# Fitting a helical minibinder to methylmalonyl-CoA epimerase

How does a small protein cover greasy side chains when they sit among charges, histidines and exposed backbone? Burying nonpolar surface is usually favorable, but polar groups that lose their water need new partners. This site on mitochondrial methylmalonyl-CoA epimerase posed both demands to a 67-residue, three-helix minibinder.

Target sequence: MASAVLKVAAAGVSRCSRVALQRVHSTTAPLHQGVPTTLWKLGRLNHIAIAVPDMEKATALYRDVLGATVSEKVPLPDHGVYTVFVELGNTKLELLHPLGEKSPISGFLQKNKSGGMHHICIEVDDINAAIADLKTKNIRMLSAEPRIGAHGKPVMFLHPKDCDGVLVELEEA

Starting binder: MSLEEMEELFKEAEEIYDEIMKKADEREKIIIYWVFRQLKKALKAGDVEAFFKFLKELYELYVLYNQ

Folding the sequences together gives this model.
């Protein structure tokens, strides 16, 4: 079963990748021993995502009790969630609620019936440089390549086991 | 590649997806779900290039979660 998928994935890579990648020589090698790299920088906290069992109740807490500006509820079918953003000025909260019976956060909410923090998103100025550097430091990624996130920017998720159990999303500013 | 071949590969991809989802932590599942969703959409559209792209991404997840 897996071997047929392996063969097609390998063949597909050869065909879709029309040519050997032009390797950029050494320009991305970090130069640091206790000094910040000049090749990429961590930026501001873009958002904190919170899975909630009742979107209307959670929205009302932030809007009506805490006095925040909140967005409309937006369905994201490709992520299997509804979202509401809570604006805090310096960052935002992203409230998540399941969309559909097969939502990928339903299991999280079953285990955390009152809700809970799902992931954080931190901006970087150069996602490819960040990924390359982090890989040399044995930080695992949850995909081989960045993907385009919901805001049209490249994103990459770090493995939670390398981040003290936190799901960290990097998003290019 | 024919639609019939893509449909056969998709059945195998479903098995791989289910296996990954059993191993993934609950927070990680949204990432795997998105990839599989793109694969399904590529199949329905008959988009061979996108289908191979997301099949490859799903396989990379399979490797990651089988270490």
């Amino acid at each position: 079963m897996a071997s047929a998928v392996l063969k097609v994935a390998a063949a597909g890579v050869s065909r879709c990748s029309r040519v050997a990648l032009q390797r950029v020589h050494s320009t991305t090698a970090p130069l640091h021993q206790g000094v910040p790299t000049t090749l990429w920088k961590l930026g501001r906290l873009n958002h904190i995502a919170i899975a909630v069992p009742d979107m209307e109740k959670a929205t009302a807490l932030y809007r009506d009790v805490l006095g925040a500006t909140v967005s409309e509820k937006v369905p994201l079918p490709d992520h299997g969630v509804y979202t509401v953003f809570v604006e805090l000025g310096n960052t935002k909260l992203e409230l998540l609620h399941p969309l559909g019976e097969k939502s990928p956060i339903s299991g999280f909410l079953q285990k955390n019936k009152s809700g809970g923090m799902h992931h954080i998103c931190i901006e970087v100025d150069d996602i490819n440089a960040a990924i390359a550097d982090l890989k040399t430091k044995n930080i695992r990624m949850l995909s081989a390549e960045p993907r385009i996130g919901a805001h049209g920017k490249p994103v990459m998720f770090l493995h939670p086991k390398d981040c003290d159990g936190v799901l960290v999303e990097l998003e290019e500013a | 590649m024919s639609l019939e071949e893509m449909e056969e590969l998709f059945k195998e991809a479903e098995e791989i997806y289910d296996e990954i989802m059993k191993k993934a932590d609950e927070r990680e599942k949204i990432i795997i779900y998105w990839v599989f969703r793109q694969l399904k959409k590529a199949l329905k559209a008959g988009d061979v290039e996108a289908f191979f792209k997301f099949l490859k991404e799903l396989y990379e997840l399979y490797v990651l979660y089988n270490q």

Nothing here was measured: every structure and every effect on binding is a prediction. A script chose the changes, and each variant was built from and compared with the reference, meaning the best design so far.

## 1. Ile30 to Tyr

With Ile30 changed to Tyr, predicted binding was essentially unaffected. On the binder's second helix, isoleucine had touched the target's His79 and Pro104. The larger ring kept His79 and traded Pro104 for Val81, His118 and His119, while neighboring binder residues lost backbone hydrogen bonds. Gains and losses may have cancelled, and the starting design remained the reference.

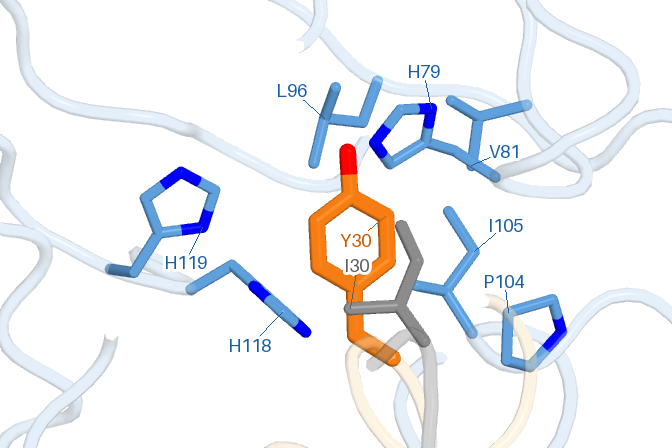
Ile30 to Tyr, with the old side chain gray, the new one orange and target residues, including His79 and His118, blue. Here and below, any dashes link polar atoms that lie close in one sampled model; the text goes by what most predictions agree on, which may be fewer bonds.

## 2. Glu12 to Gln, Ile30 to Arg, Tyr59 to Arg

Given Glu12 to Gln, Ile30 to Arg and Tyr59 to Arg, modelled binding dropped sharply. The original residues, one per helix, had met the target's Val5, His79 and Pro104, and Leu6, respectively. Charged arginines may suit these spots poorly, but no reliable complex emerged to show the cause.

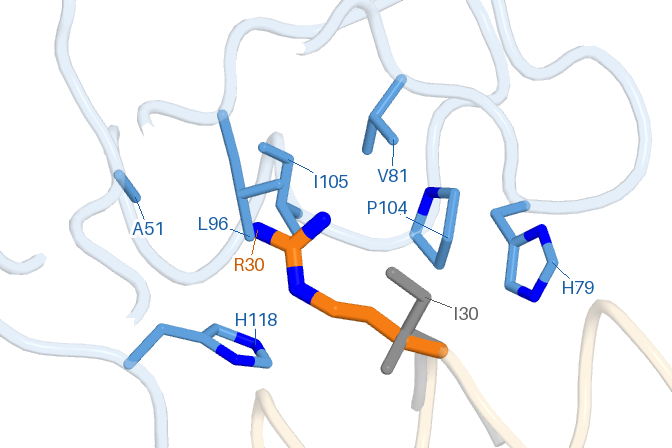
Ile30 to Arg, overlaid on the earlier design's pose near target His79, Val81 and Pro104.

## 3. Glu26 to Tyr, Ile30 to Gln, Gln38 to Asn

The combination of Glu26 to Tyr, Ile30 to Gln and Gln38 to Asn was predicted to be strongly affinity-reducing. These second-helix changes removed the charge pairing with target Lys111, made a nonpolar contact residue polar and shortened a hydrogen-bond partner of target Asp78. The binder could not be placed reliably, leaving their separate roles unclear.

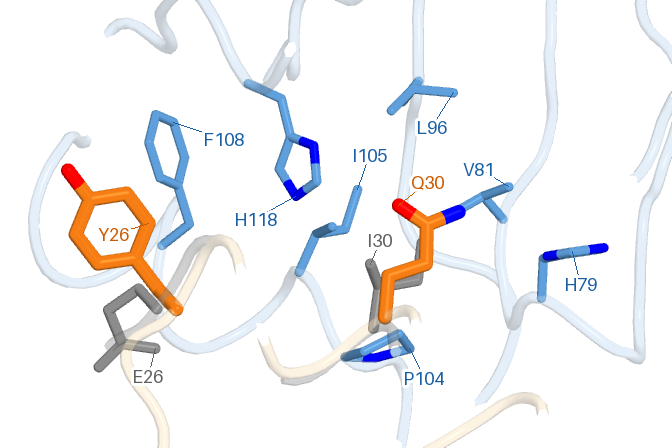
Glu26 to Tyr and Ile30 to Gln near target His79, Pro104 and Phe108.

## 4. Lys56 to Gln

Lys56 to Gln is worth a look because it hardly moved computed binding. On the third helix, both side chains rested against target Val13, a nonpolar contact that apparently needed no positive charge.

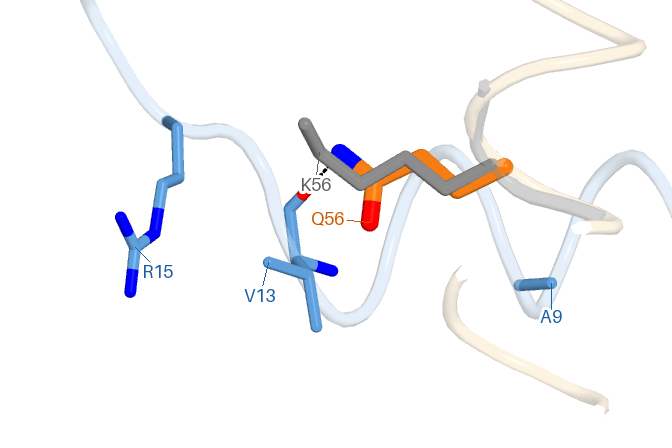
Lys56 to Gln beside target Ala9, Val13 and Arg15.

## 5. Glu26 to Asp, Arg27 to Thr, Arg37 to Met

Under Glu26 to Asp, Arg27 to Thr and Arg37 to Met, predicted binding was about the same. Aspartate preserved the salt bridge to target Lys111. Threonine stayed against the target's Phe108, His118 and Leu167 without arginine's hydrogen bonds, and methionine touched target Asp78 without a salt bridge. Those lost polar links seemed dispensable here.

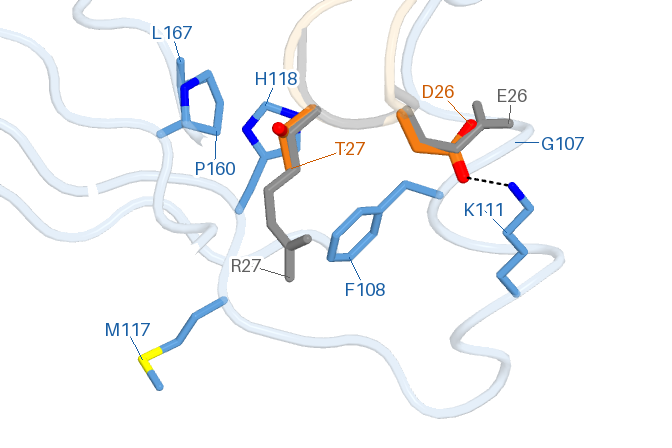
Glu26 to Asp and Arg27 to Thr near target Phe108, Lys111 and His118.

## 6. Trp34 to Thr

Modelled binding, given Trp34 to Thr, stayed level. This second-helix tryptophan had spanned the target's Asp78, His79 and Arg147. Threonine reached only His79 but hydrogen-bonded to it, and binder Glu57 gained a salt bridge to Arg147, perhaps offsetting the lost surface.

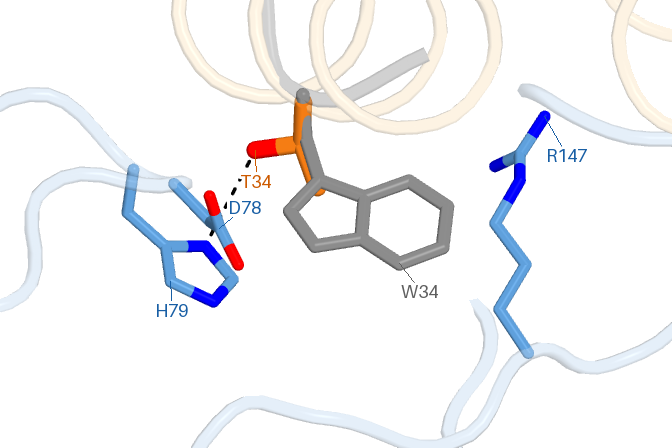
Trp34 to Thr beside target Asp78, His79 and Arg147.

## 7. Glu49 to Asp

Glu49 to Asp came out as affinity-neutral in the prediction. The change shortened an acidic side chain on the third helix, and neither version made lasting contact with the target.

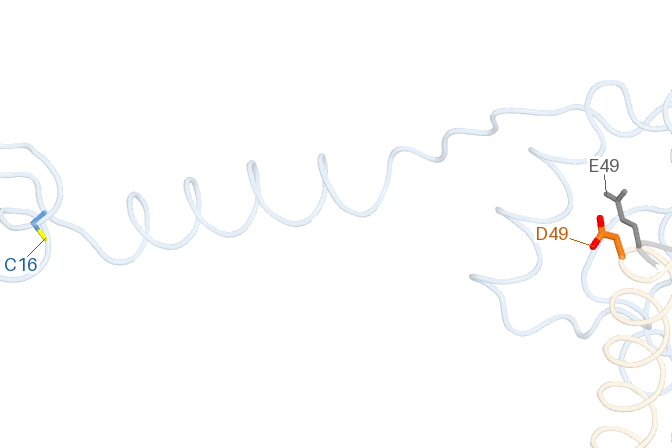
Glu49 to Asp, shown with target Cys16.

## 8. Glu28 to Trp, Lys29 to Tyr, Trp34 to Glu

Glu28 to Trp, Lys29 to Tyr and Trp34 to Glu deserve a look because together they severely impaired predicted binding. The first two positions had touched the target's Pro160 and Pro104, and the third lay against its Asp78. Added bulk or repulsion between acids could be responsible, but there was no dependable bound structure to check.

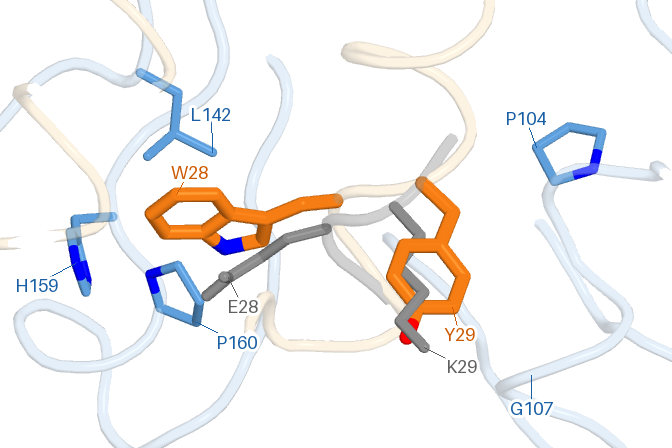
Glu28 to Trp and Lys29 to Tyr near target Pro104 and Pro160.

## 9. Lys56 to Phe

With Lys56 changed to Phe, computed binding was much as before. Lysine had touched target Val13, whereas the ring found no steady partner. As with glutamine here, little seemed to depend on this position.

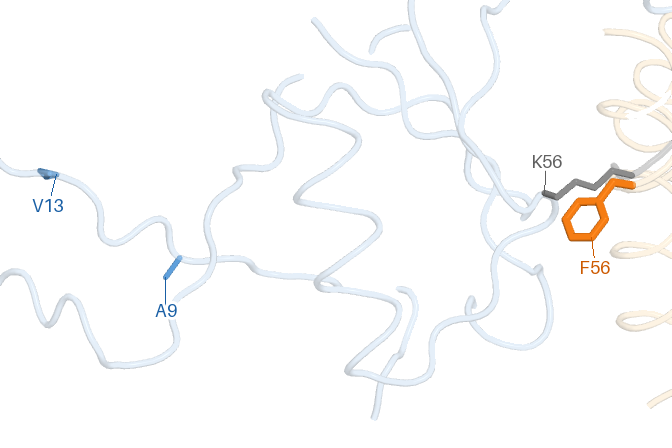
Lys56 to Phe near target Ala9 and Val13.

## 10. Glu12 to Phe, Lys29 to Trp, Val35 to Glu

Given Glu12 to Phe, Lys29 to Trp and Val35 to Glu, predicted binding dropped. Position 12 lost target Val5, while glutamate formed a salt bridge with target Arg147, which valine had only grazed. Tryptophan extended from the target's Pro104 to Gly107 and Lys111, possibly crowding binder Glu26, which lost its Gly107 contact and its hydrogen bond to target Phe108. No single change could be blamed.

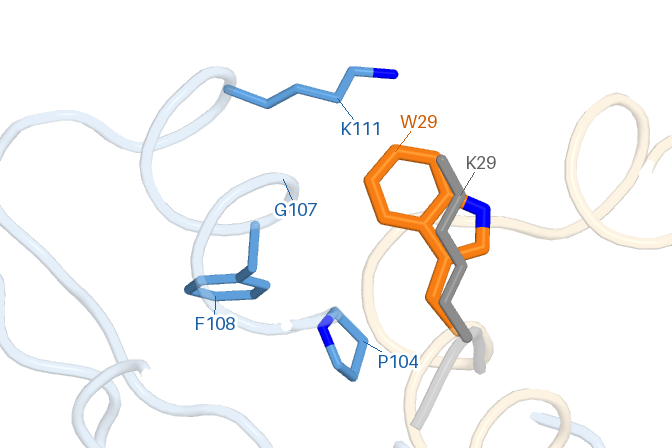
Lys29 to Trp beside target Pro104, Gly107 and Lys111.

## 11. Glu60 to His

Glu60 to His was predicted to be affinity-enhancing. On the third helix, glutamate had only brushed target Ala144. Histidine, whose flat ring can both pack and hydrogen-bond, settled against the target's Ser143 and Ala144 and bonded to the Met141 backbone.

Binder Glu57 also gained hydrogen bonds to the backbone of target Ala144 and Glu145. This fuller grip on one loop probably outweighed the bond lost between binder Glu26 and target Phe108. The variant became the reference.

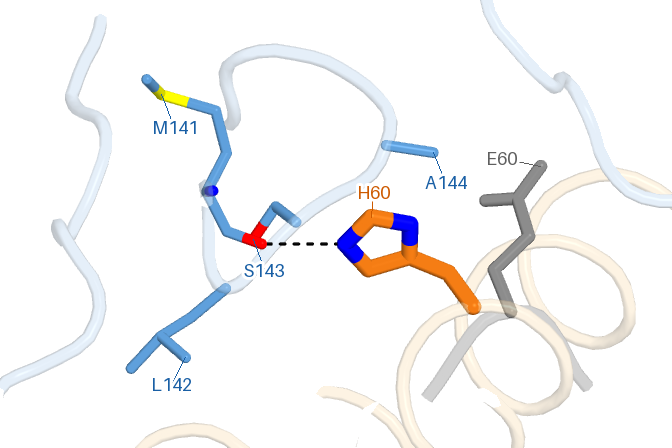
Glu60 to His beside target Met141, Leu142, Ser143 and Ala144.

## 12. Trp34 to Phe

Trp34 to Phe merits attention because it left modelled binding level with the new reference. The smaller ring still reached the target's Asp78, His79 and Arg147, suggesting that tryptophan's extra bulk added little.

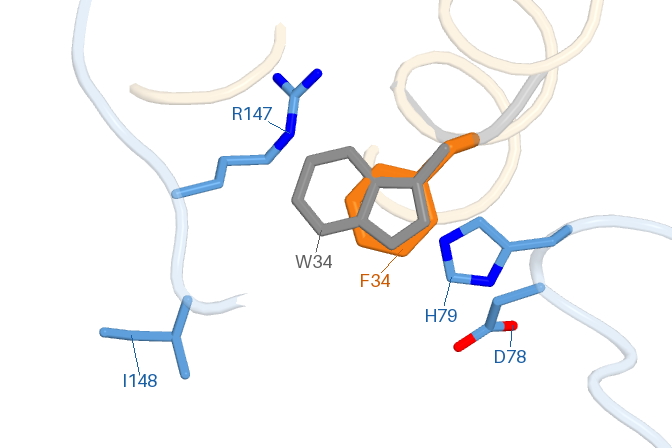
Trp34 to Phe among target Asp78, His79 and Arg147.

## 13. Glu26 to Asp, Arg27 to Thr, Trp34 to Phe

Under Glu26 to Asp, Arg27 to Thr and Trp34 to Phe, predicted binding was practically unchanged. Aspartate and phenylalanine kept their predecessors' partners. Threonine gave up hydrogen bonds to the target's Met117 and His118 but added contact with Leu167, apparently an acceptable trade. None of these changes was kept.

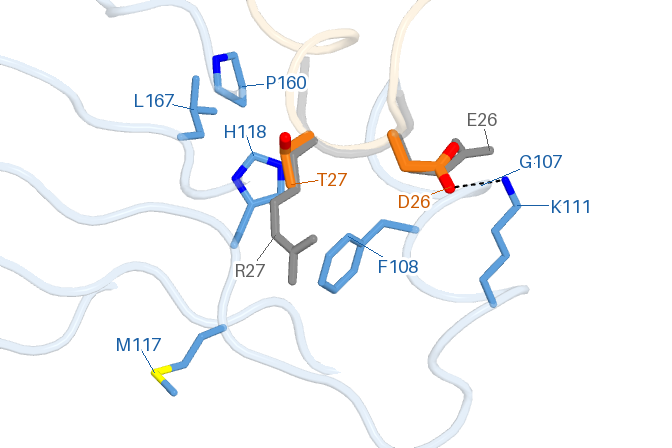
Glu26 to Asp and Arg27 to Thr near target Lys111, His118 and Leu167.

## 14. Arg37 to Gln

Computed binding, given Arg37 to Gln, held steady. Neutral glutamine still lay against target Asp78 but lost the salt bridge, as methionine had. Other second-helix residues also engaged that aspartate, which may explain the tolerance.

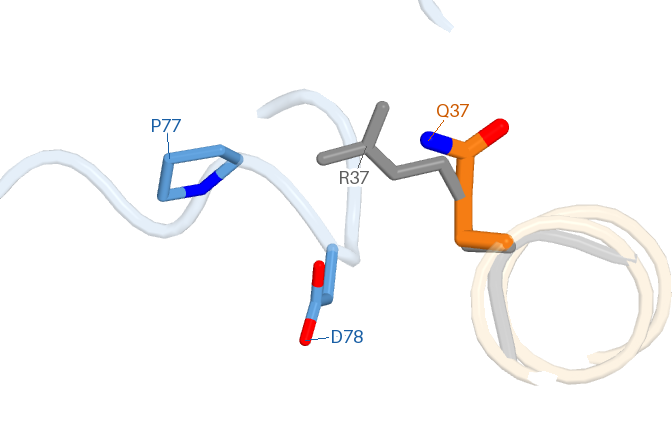
Arg37 to Gln beside target Pro77 and Asp78.

## 15. Glu57 to Tyr

Glu57 to Tyr was computed to be strongly affinity-reducing. Glutamate had hydrogen-bonded to the backbone of target Ala144 and Glu145. Tyrosine bonded to the Pro146 backbone instead and leaned on Ser143, Glu145 and Arg147, while binder Ile31 lost touch with target Leu142. Despite its new contacts, the bulky ring may have disturbed the fit along this loop.

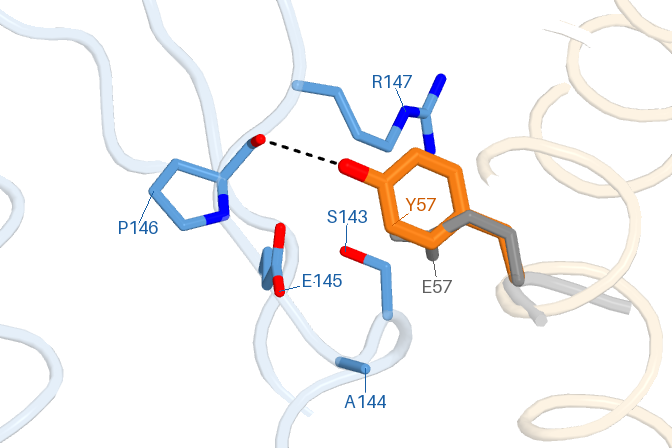
Glu57 to Tyr along target residues Ser143 to Arg147.

## 16. Glu28 to Leu, Ile31 to Met, Tyr33 to Ser

Glu28 to Leu, Ile31 to Met and Tyr33 to Ser are worth examining because together they greatly weakened predicted binding. Position 28 switched from the target's Pro160 to Leu142 and Leu167, and methionine lost isoleucine's contacts with target Phe157 and Leu167. Serine scarcely reached target Pro104, where tyrosine had also covered Asp78, His79 and Gly80. Lost packing along the second helix is a plausible cause, though no change was tested alone.

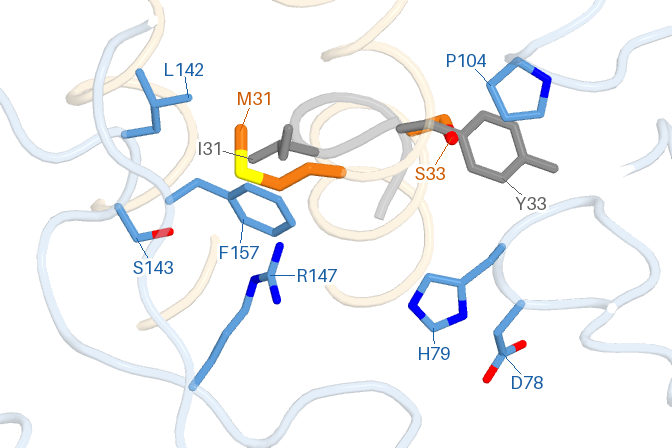
Ile31 to Met and Tyr33 to Ser near target His79, Pro104, Leu142 and Phe157.

## 17. Arg27 to Thr, Ile30 to Tyr, Ile31 to Val

With Arg27 to Thr, Ile30 to Tyr and Ile31 to Val, predicted binding was better. Threonine shed arginine's hydrogen bonds and sat against the target's Phe108, His118 and Leu167. Tyrosine again kept target His79 and exchanged Pro104 for Val81, His118 and His119. Valine preserved isoleucine's contacts with target Leu142, Phe157 and Leu167.

Tyr30 alone had been neutral in the starting design, as had Thr27 in other combinations. Smaller neighbors may have accommodated the ring better, but the credit belongs to the set. All three changes joined His60 in the new reference.

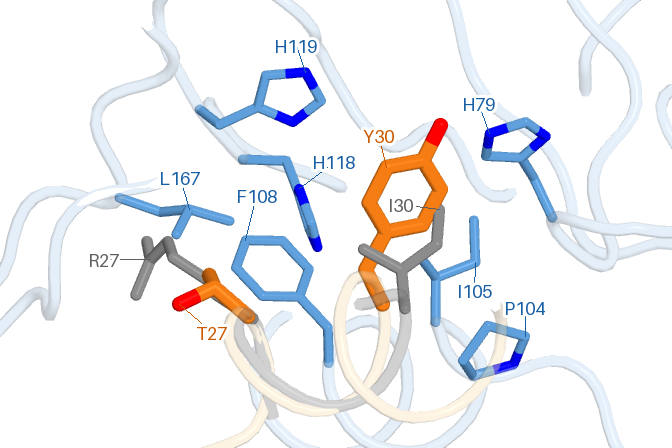
Ile30 to Tyr and Arg27 to Thr among target His79, Phe108, His118 and His119.

## 18. Glu14 to Lys, Trp34 to Phe, Lys56 to Gln

Given Glu14 to Lys, Trp34 to Phe and Lys56 to Gln, modelled binding stayed level. Position 14, on the first helix, had no lasting target contact with either charge. Phenylalanine retained tryptophan's partners, and glutamine loosened the contact with target Val13 at an already tolerant position.

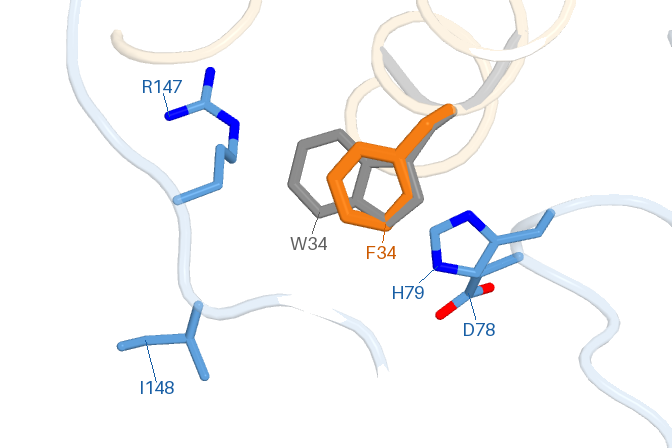
Trp34 to Phe near target Asp78, His79, Arg147 and Ile148.

## 19. Trp34 to Phe, Phe54 to Tyr, Glu57 to Asp

Trp34 to Phe, Phe54 to Tyr and Glu57 to Asp were together predicted to be affinity-neutral. Target Arg147 lost contact with binder position 34 but met the previously unengaged position 54 and formed a salt bridge with Asp57. That shorter acid kept the backbone hydrogen bond to target Ala144 and lost the one to Glu145. The exchanges apparently balanced, and the reference stood.

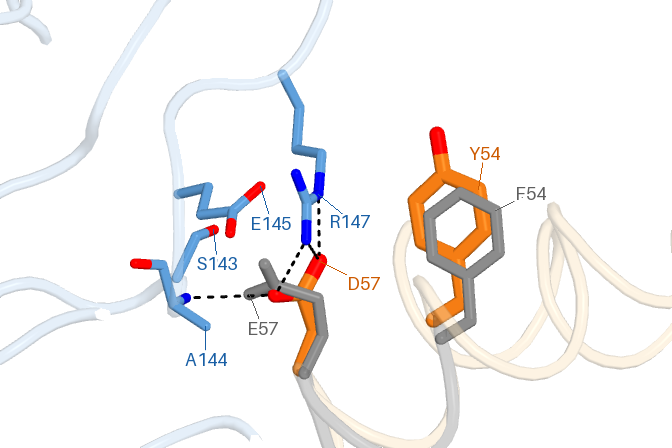
Glu57 to Asp and Phe54 to Tyr near target Ala144, Glu145 and Arg147.

## What this target wants from a binder

The best design was variant 17, carrying Arg27 to Thr, Ile30 to Tyr, Ile31 to Val and Glu60 to His. Its predicted binding was far better than the starting design's, and its interface was modelled with confidence.

Final binder: MSLEEMEELFKEAEEIYDEIMKKADETEKYVIYWVFRQLKKALKAGDVEAFFKFLKELYHLYVLYNQ

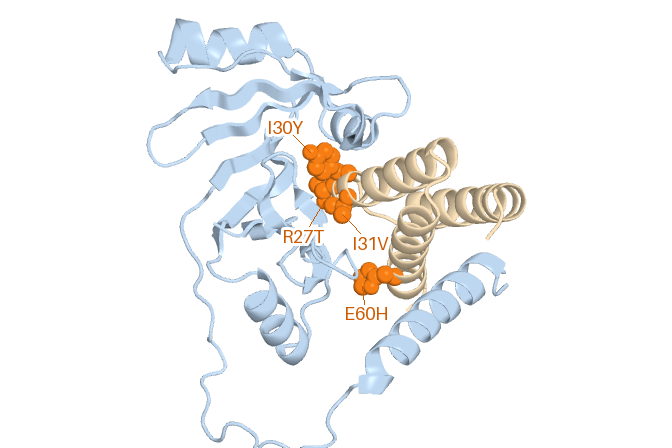
The final complex, with the target pale blue, the binder pale orange and side chains that differ from the start as orange spheres.

On the binder's second helix, the predictions favor an aromatic residue with compact neighbors, taken as a set. Tyr30 meets the target's histidines, Thr27 its Phe108, and Val31 its nonpolar Leu142, Phe157 and Leu167. An acid at 26 facing target Lys111 and a broad ring at 33 were present in every variant that held or improved, although neither was tested alone.

On the third helix, the predictions favor side chains that hydrogen-bond to the target's backbone from Met141 to Glu145: histidine at 60 and glutamate at 57, with aspartate tolerated at 57 in one combination. Binder Leu9, Ile16, Phe52, Leu55 and Tyr59 supply nonpolar cover for the target's N-terminal helix. Positions 34, 37, 49 and 56 accepted the single changes tried.

The clearest thing to avoid is tyrosine at 57. Combinations that put arginine or glutamine at 30, paired bulky rings at 28 and 29 with an acid at 34, or stripped the ring from 33 were also strongly disfavored in the predictions, though their individual changes cannot be judged separately.